Q: A lysine, long and positively charged, stands beside a proline-rich loop at this site on a HipA-like kinase domain-containing protein from Burkholderiales.

The target sequence is: MPEEPPAVLQIVEVLGPSDQGRTIPFRCRAEDGALYYVKGQQTDRASLWREWIAAHLASALGLPLPPFSLVQIDEALLAELPRSWQCVGCLPAFGSRHHDASIWFEVALLDQVPPALQQRVLWFDWWIRNMDRLAANTNLLWDANHKKLVMIDHNLAFDRDFDAAKFLDLHIFASQWPVIANDLFLRDALRQQMNEVMPVARWACNNAPPEWSWANAEMDVPSNFDPEDALATLARCATPELWRTE

The starting binder, a nanobody, is: QVQLVESGGGLVQAGGSLRLSCAASGRTYSIYAMGWFRRAPGKEREFVATIVWNTGLTFYTDSVKGRFTISRDHAKNTVSLQMNSLRPEDTAVYYCAAAEINYDTRDPDNLDYWGQGTRVTVSA

Co-folded model of the target and the binder:
């Protein structure tokens, strides 16, 4: 189980908005000397929750993702930023560490990713209801130095509009689905791995910053994300519903 | 780069305890996870325990669960392995290892840095 409370890294420098991704994260340097892509107050609370839960689950499963942490910009530093950058705010935020020497993963690189890893990524996205890993928008990086895949951007996980037919048609690793679907031993092994990490899912929901439960600074307007709904989605790993395509 | 130095190995009788320590230096902020692997005589290196640096999430091989505890000290950049109820089959060279990327850290091929090892001998 992860330690309580989660560590929070202090941001010591804000370098500016990034041109990567749909949500505009900020490039920041934290007190540990590393660069982070920071999703803070400029990002809706649901996206923060989704990133947090997905990152902890991926980490627990040994899936490839950048190191991540809660990060915080204090009020004094925030006040010194250009006005257009102050939307990042000073609530605890989600930070994903910059991965040196990585490029955007494209379909041309598919043959370099072992089928077993493709299957695990496809299975993970199915489980967390993430429809946003497509051939045209992979949300994957390629570490050219180590020739290894890196998963990013889980801000659209737990999709309330998840459509199994579209997922199986459009996911970048969708061609691996028949392998999973037709192998009962593989399916049971994957289900057991999900069950083993369910306590981490509960931990992540219980240890998110309290500010993420609220849409406003006064903490009296609830956010539009319910972590119990996410836990219910994940709990399908204990039932036949997990594998239903209809 | 990251350098790893193990300490705490030695000879102990079955049922006894040892505590291993591993100190990291260099670019320690780049570490995602640290852990311990071991190599018994004539065998391949095998996973013992790992800990994710920022979260404290731990993994153990089945044969050591309940007997070994991995922990970290952020201030000292150290990871420790408390080994209780030791058995002769725990006899091995124990290696500290660290990873920069979250791949399955139970696979030694996914570890980027390795220490030189410390010998643990458990006598019957």
């Amino acid at each position: 189980m992860p330690e309580e409370p989660p560590a929070v890294l202090q941001i010591v420098e804000v370098l500016g908005p990034s041109d990567q991704g749909r949500t505009i994260p900020f490039r920041c340097r934290a007190e540990d000397g590393a660069l982070y892509y920071v999703k803070g107050q400029q990002t809706d609370r649901a996206s923060l929750w989704r990133e947090w839960i997905a990152a902890h689950l991926a980490s627990a499963l040994g899936l490839p993702l950048p190191p991540f942490s809660l990060v915080q910009i204090d009020e004094a530093l925030l006040a010194e930023l250009p006005r257009s950058w102050q939307c990042v705010g000073c609530l605890p935020a989600f930070g994903s560490r910059h991965h040196d020497a990585s490029i955007w993963f494209e379909v041309a690189l598919l043959d370099q990713v072992p089928p077993a890893l493709q299957q695990r990524v496809l299975w993970f996205d199915w489980w967390i209801r993430n429809m946003d890993r497509l051939a045209a928008n992979t949300n994957l990086l390629w570490d050219a130095n180590h020739k290894k895949l890196v998963m990013i951007d889980h801000n659209l996980a737990f999709d309330r509009d998840f459509d199994a037919a579209k997922f199986l048609d459009l996911h970048i690793f969708a061609s691996q689905w028949p392998v999973i679907a037709n192998d009962l031993f593989l399916r049971d092994a994957l289900r057991q791995q999900m069950n083993e990490v369910m306590p981490v899912a509960r931990w992540a929901c219980n240890n998110a910053p309290p500010e993420w439960s609220w849409a406003n600074a006064e903490m009296d307007v609830p956010s539009n994300f319910d972590p119990e709904d996410a836990l219910a989605t994940l709990a399908r790993c204990a039932t036949p519903e997990l594998w239903r395509t209809e | 780069q990251v350098q790893l130095v193990e300490s705490g190995g030695g000879l102990v009788q079955a049922g006894g305890s040892l505590r291993l320590s591993c100190a990291a230096s260099g670019r320690t902020y780049s570490i995602y996870a640290m852990g311990w692997f071991r190599r018994a005589p004539g065998k391949e290196r095998e996973f013992v325990a790992t800990i994710v640096w920022n979260t404290g999430l731990t993994f153990y091989t089945d044969s050591v669960k309940g007997r070994f505890t991995i922990s970290r000290d952020h201030a000292k950049n150290t990871v420790s392995l408390q080994m209780n109820s030791l058995r002769p089959e725990d006899t091995a060279v124990y290696y500290c290892a660290a990873a920069e990327i979250n791949y399955d850290t139970r696979d030694p091929d996914n570890l980027d840095y390795w220490g030189q090892g410390t010998r643990v001998t458990v006598s019957a």

How do they meet?

A: Mainly through the binder's CDR2 and CDR3 loops, with some help from CDR1. Every structure and outcome here is a computed prediction rather than a measurement. Numbering is sequential along each chain, with no antibody scheme.

Q: The binder's Tyr32, in CDR1, hydrogen-bonds to target Ser59 and rests against Pro67. Does Tyr32→Phe make the association less stable?

A: Yes, it is predicted to be less stable, so Tyr32 stays. No reliable binding pose emerges. Phenylalanine keeps the ring but lacks the hydroxyl, which suggests that hydrogen bonding matters here.

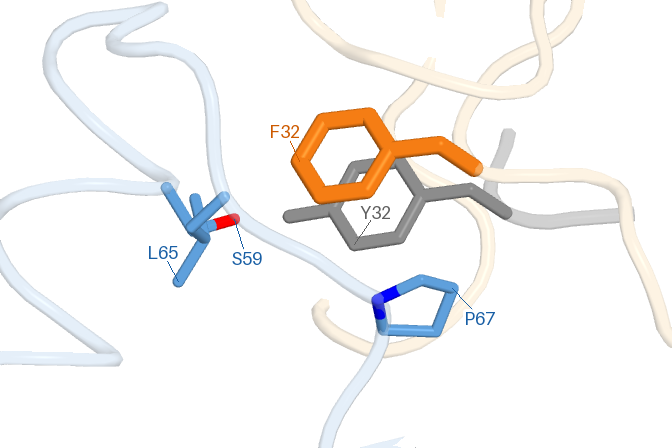
Tyr32→Phe, with the old side chain gray, the new one orange, and target Ser59, Leu65 and Pro67 blue. Each close-up shows one of several predicted models, with close polar atoms joined by dashes; the text counts only contacts that most of the models share.

Q: In CDR2, Phe59 lies against target Ala60, while CDR3's Asp109 has no lasting contact. Any binding benefit from Phe59→Ile + Asp109→Gln?

A: None. The pair is a large predicted liability, and the binder's placement becomes uncertain. Isoleucine may cover the alanine less well than a flat ring, but either mutation could be responsible.

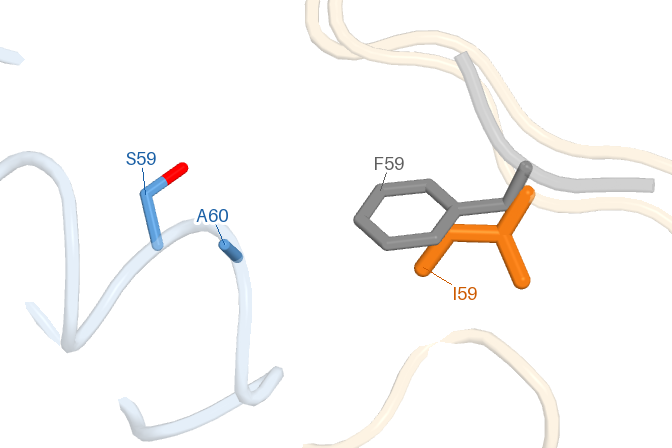
The binder's Phe59→Ile with target Ser59 and Ala60.

Q: Val52 in CDR2 just grazes target Ser59, and Thr105 in CDR3 has no steady partner. Does binding get worse or better with Val52→Ile + Thr105→Ile?

A: Worse, by prediction, so the starting design stands. There is no dependable pose, and the sparse original contacts don't explain the loss.

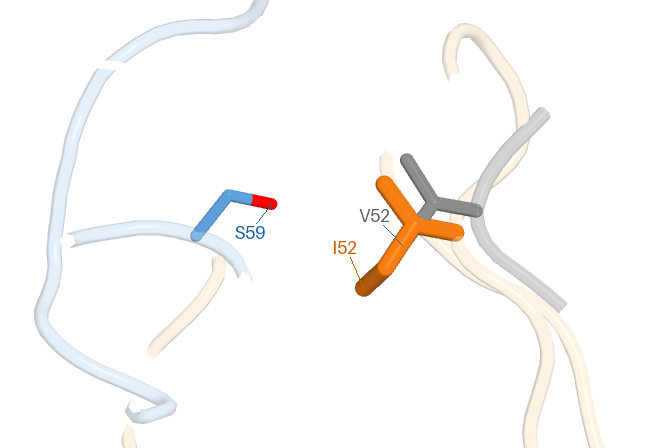
Val52→Ile with target Ser59.

Q: Asn54 in CDR2 hydrogen-bonds to the backbone of target Phe68. Does Asn54→Phe destabilize the association?

A: No, the modelled association becomes more stable, making this the best design so far. The ring settles against target Pro67, and aromatic rings pair well with proline, which probably outweighs the lost bond. Elsewhere, binder Tyr32 gains contact with target Leu65 and binder Ile101 with target Asp143, while binder Tyr103 loses its hydrogen bond to the target's Leu149 backbone.

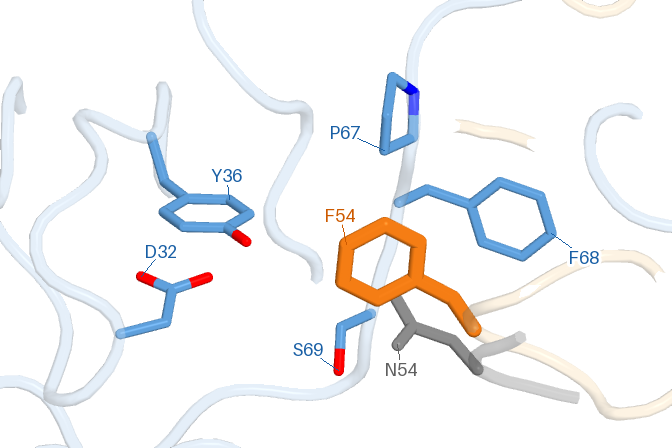
Asn54→Phe with target Tyr36, Pro67 and Phe68.

Q: With Phe54 kept, CDR1's Ser30 only brushes target Arg97, as Val52 does target Ser59. Any binding benefit from Ser30→Asp + Val52→Tyr?

A: None. Predicted binding is far worse, with no trustworthy pose. Both larger residues tried at position 52 accompany losses, so room may be limited there, though neither is tested alone.

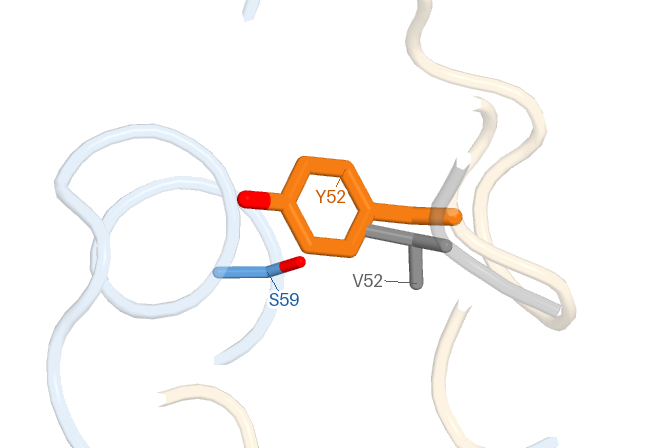
Val52→Tyr with target Ser59.

Q: Thr55 in CDR2 bonds backbone to backbone with target Glu3 and touches His56 and Phe68. In CDR3, the backbone of Asn110 hydrogen-bonds to target Lys148. Is binding worse or better with Thr55→Arg + Asn110→Tyr?

A: Much worse in the prediction, so neither is kept. The binder finds no clear placement. A long, charged arginine may fit poorly where threonine sits, but the tyrosine could also be at fault.

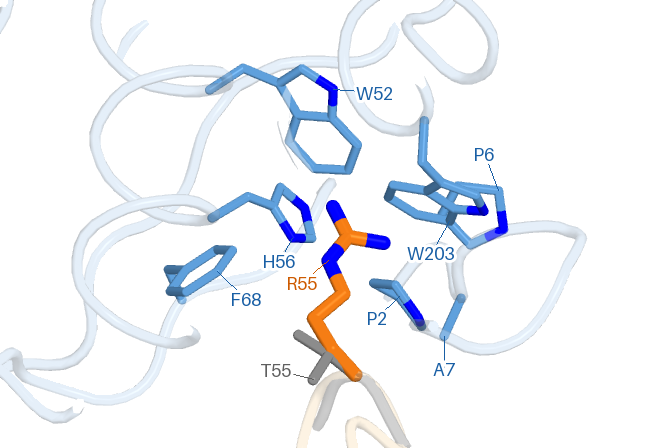
Thr55→Arg, laid onto the earlier design's pose, with target Trp52, His56, Phe68 and Trp203.

Q: Thr55 still has those contacts, and nearby Leu57 touches target Met1, Pro2 and Ala60. Does Thr55→Asn + Leu57→Tyr make the association less stable?

A: No, it is computed to be more stable, and this becomes the best design so far. Asn55 hydrogen-bonds to target Ser59, while binder Tyr32 switches from that serine to the target's Leu65 backbone. Tyr57 lies against target Pro2, Ser59, Ala60 and Val200 and hydrogen-bonds to His56. A broad ring with a polar tip seems to suit this helical surface.

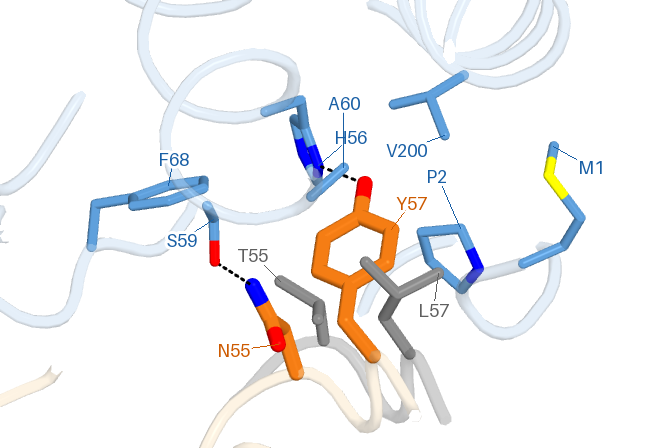
Thr55→Asn + Leu57→Tyr with target Pro2, His56, Ser59, Ala60 and Val200.

Q: In CDR3, Tyr103 leans on target Pro64, Leu117 and Lys148, and Asp112 hardly reaches target His146. Any binding benefit from Tyr103→Ile + Asp112→His?

A: None. The pair carries a heavy predicted cost and is dropped. Of the tyrosine's partners, Ile103 keeps only Lys148, while His112 remains marginal. The shorter side chain probably cannot span the patch, although losing the aspartate's charge may also count.

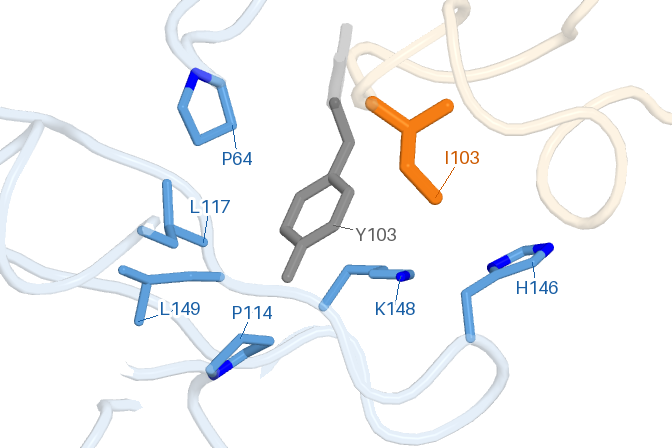
Tyr103→Ile with target Pro64, Leu117 and Lys148.

Q: The binder's Tyr57 reaches target Val200 and bonds to His56. Does binding get worse or better with the reversal Tyr57→Leu?

A: It is expected to get worse, so tyrosine stays. Leucine returns to target Met1, Pro2 and Ala60, giving up His56 and Val200, and binder Asn55 loses its bond to target Ser59. This step isolates a contribution from Tyr57, probably through its reach and hydroxyl.

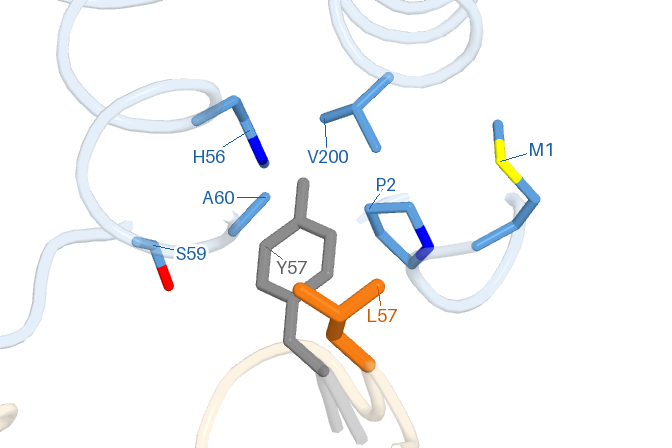
Tyr57→Leu with target Met1, Pro2, His56, Ala60 and Val200.

Q: The binder's Phe59 now covers target Ala60 and Gly62, and Asp112 still grazes target His146. Any binding benefit from Phe59→Tyr + Asp112→Asn?

A: None. It is a large predicted liability and is not kept. Yet Tyr59 retains the packing and adds hydrogen bonds to the target backbone at Ser59, Ala60 and Gly62. Asn112 stays peripheral, and binder Tyr32 loses touch with target Pro66. These contacts don't explain so large a drop, though both steps that remove Asp112 fare badly, hinting that its charge matters.

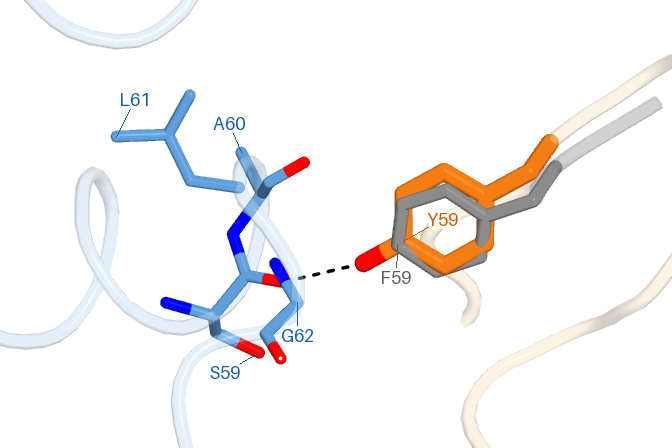
The binder's Phe59→Tyr with target Ser59, Ala60, Leu61 and Gly62.

Q: Tyr29 in CDR1 now just skims target Arg97. Asn102 in CDR3 touches target Gly62 and hydrogen-bonds to the Leu63 backbone. Is binding worse or better with Tyr29→His + Asn102→Leu?

A: Better, by prediction, and both join the best design so far. His29 makes no consistent contact, whereas Leu102 nestles among target Leu65, Pro66, His99 and Val150. Burying a nonpolar side chain in this largely hydrophobic patch is a plausible reason, but the two mutations are not separated.

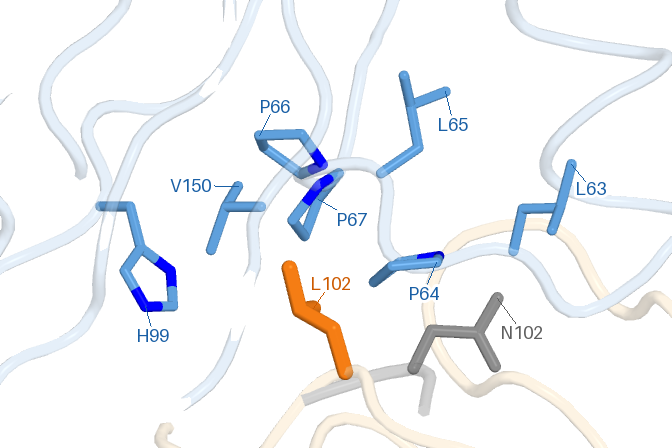
Asn102→Leu with target Leu63, Leu65, Pro66, His99 and Val150.

Q: In this new background, Tyr57 keeps its partners, including target His56 and Val200. Does Tyr57→Leu make binding worse or better here?

A: Predicted binding is again worse, and Tyr57 stays. Leucine touches target Met1, Pro2, Ser59 and Ala60 but misses His56 and Val200. Binder Phe59 also slips off target Leu61 and Gly62, so the tyrosine may help seat its neighbour.

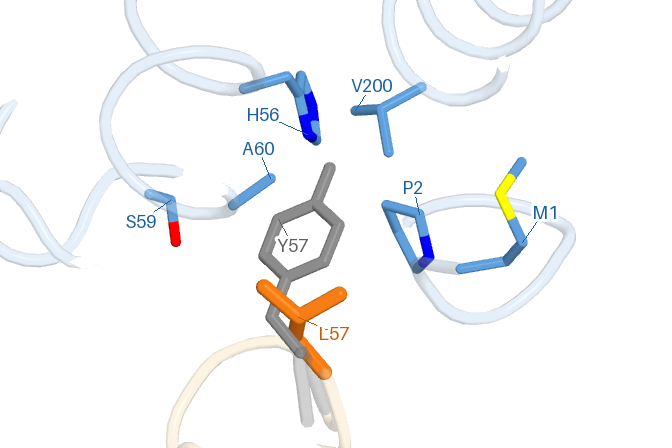
Tyr57→Leu with target Pro2, His56, Ser59, Ala60 and Val200.

Q: The binder's Tyr103 now contacts target Pro64, Leu117, Lys148 and Leu149, and again hydrogen-bonds to the Leu149 backbone. Tyr57 still holds target His56 and Val200. Does Tyr57→Leu + Tyr103→Phe make the association less stable?

A: Yes, far less stable as modelled, with no reliable pose. The loss exceeds that from Tyr57→Leu alone, suggesting that the Tyr103 hydroxyl helps in this background.

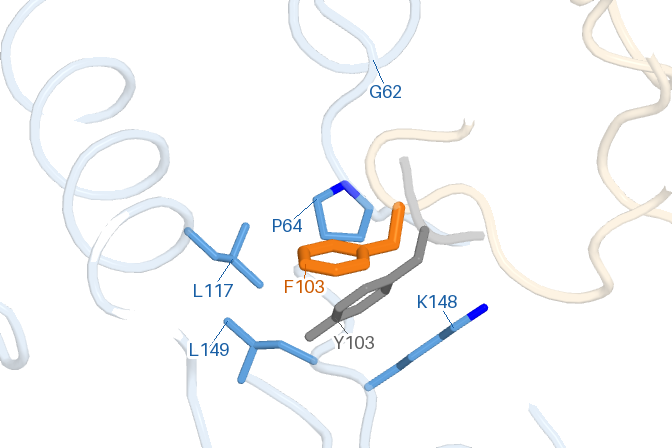
Tyr103→Phe with target Pro64, Leu117, Lys148 and Leu149.

Q: Starting from those same tyrosines and their contacts, is there any binding benefit from Tyr57→His + Tyr103→Gln?

A: None. The predicted penalty is large, so both tyrosines stay. The pose is too uncertain to assign contacts. Both replacements can hydrogen-bond but offer less nonpolar surface, which may be the problem at either position.

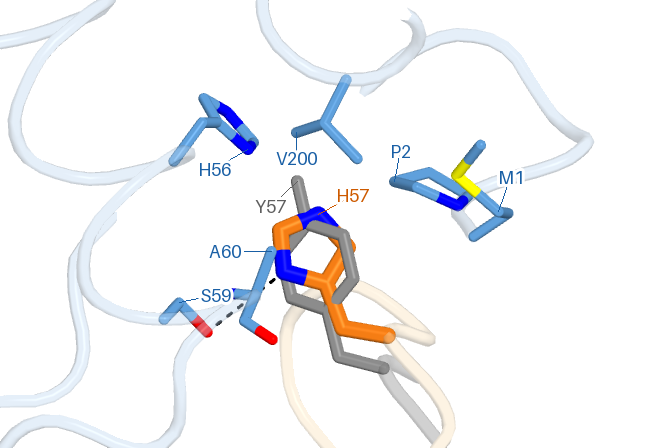
Tyr57→His with target Pro2, His56, Ser59, Ala60 and Val200.

Q: In CDR3, Leu102 sits among target Leu65, Pro66, His99 and Val150, and Asn110 now scarcely meets target Lys148. Does binding get worse or better with Leu102→Val + Asn110→Met?

A: It is expected to get better, and both are kept. Val102 fits against target Pro64, Leu65, Lys148 and Val150, and Met110 lies along Lys148. That lysine now hydrogen-bonds to the binder's backbone at Glu100, Val102 and Met110 and forms a salt bridge with binder Asp112. Enclosing both its hydrocarbon stem and charged tip probably drives the gain, even though binder Tyr103 loses its packing on target Leu117 and Lys148. Neither mutation can be credited alone.

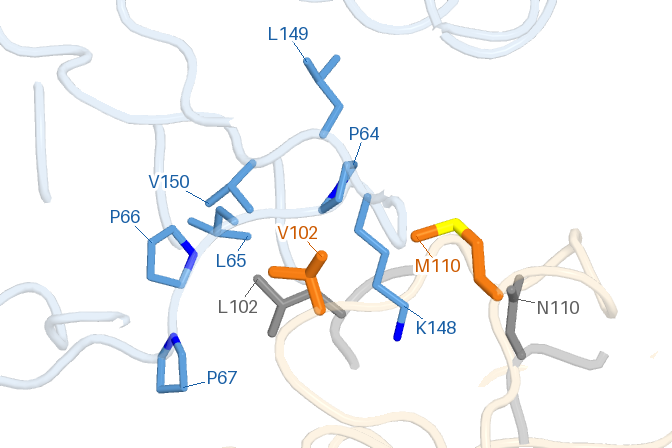
Leu102→Val + Asn110→Met with target Pro64, Leu65, Lys148 and Val150.

Q: Which design is best overall?

A: The one carrying Tyr29→His + Asn54→Phe + Thr55→Asn + Leu57→Tyr + Asn102→Val + Asn110→Met. It is predicted to bind far better than the start, with a confidently modelled interface.

Its sequence is: QVQLVESGGGLVQAGGSLRLSCAASGRTHSIYAMGWFRRAPGKEREFVATIVWFNGYTFYTDSVKGRFTISRDHAKNTVSLQMNSLRPEDTAVYYCAAAEIVYDTRDPDMLDYWGQGTRVTVSA

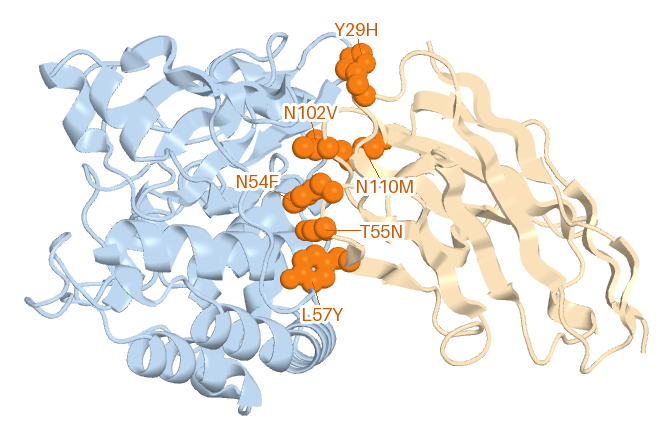
The whole final complex, with the target pale blue, the binder pale orange, and side chains that differ from the start as orange spheres.

Q: What does this target want from a binder?

A: The predictions favor aromatic rings along the target's helix and adjoining proline-rich loop. The clearest cases are binder Phe54 on target Pro67 and Phe68, binder Tyr57 reaching target His56 and Val200, and binder Tyr32 bonding to the target's Leu65 backbone. With support only from paired mutations, they also favor a small polar residue at binder position 55, phenylalanine at 59 and an aliphatic residue at 102, with Met110, Asp112 and the CDR3 backbone surrounding target Lys148.

They disfavor removing the hydroxyl at binder position 32 or putting leucine at 57. Less certainly, they argue against extra bulk at 52, arginine at 55, neutralizing Asp112 and replacing Tyr103, although that ring is no longer a main contact in the final design. Added hydrogen bonds, as with Tyr59, do not guarantee better predicted binding.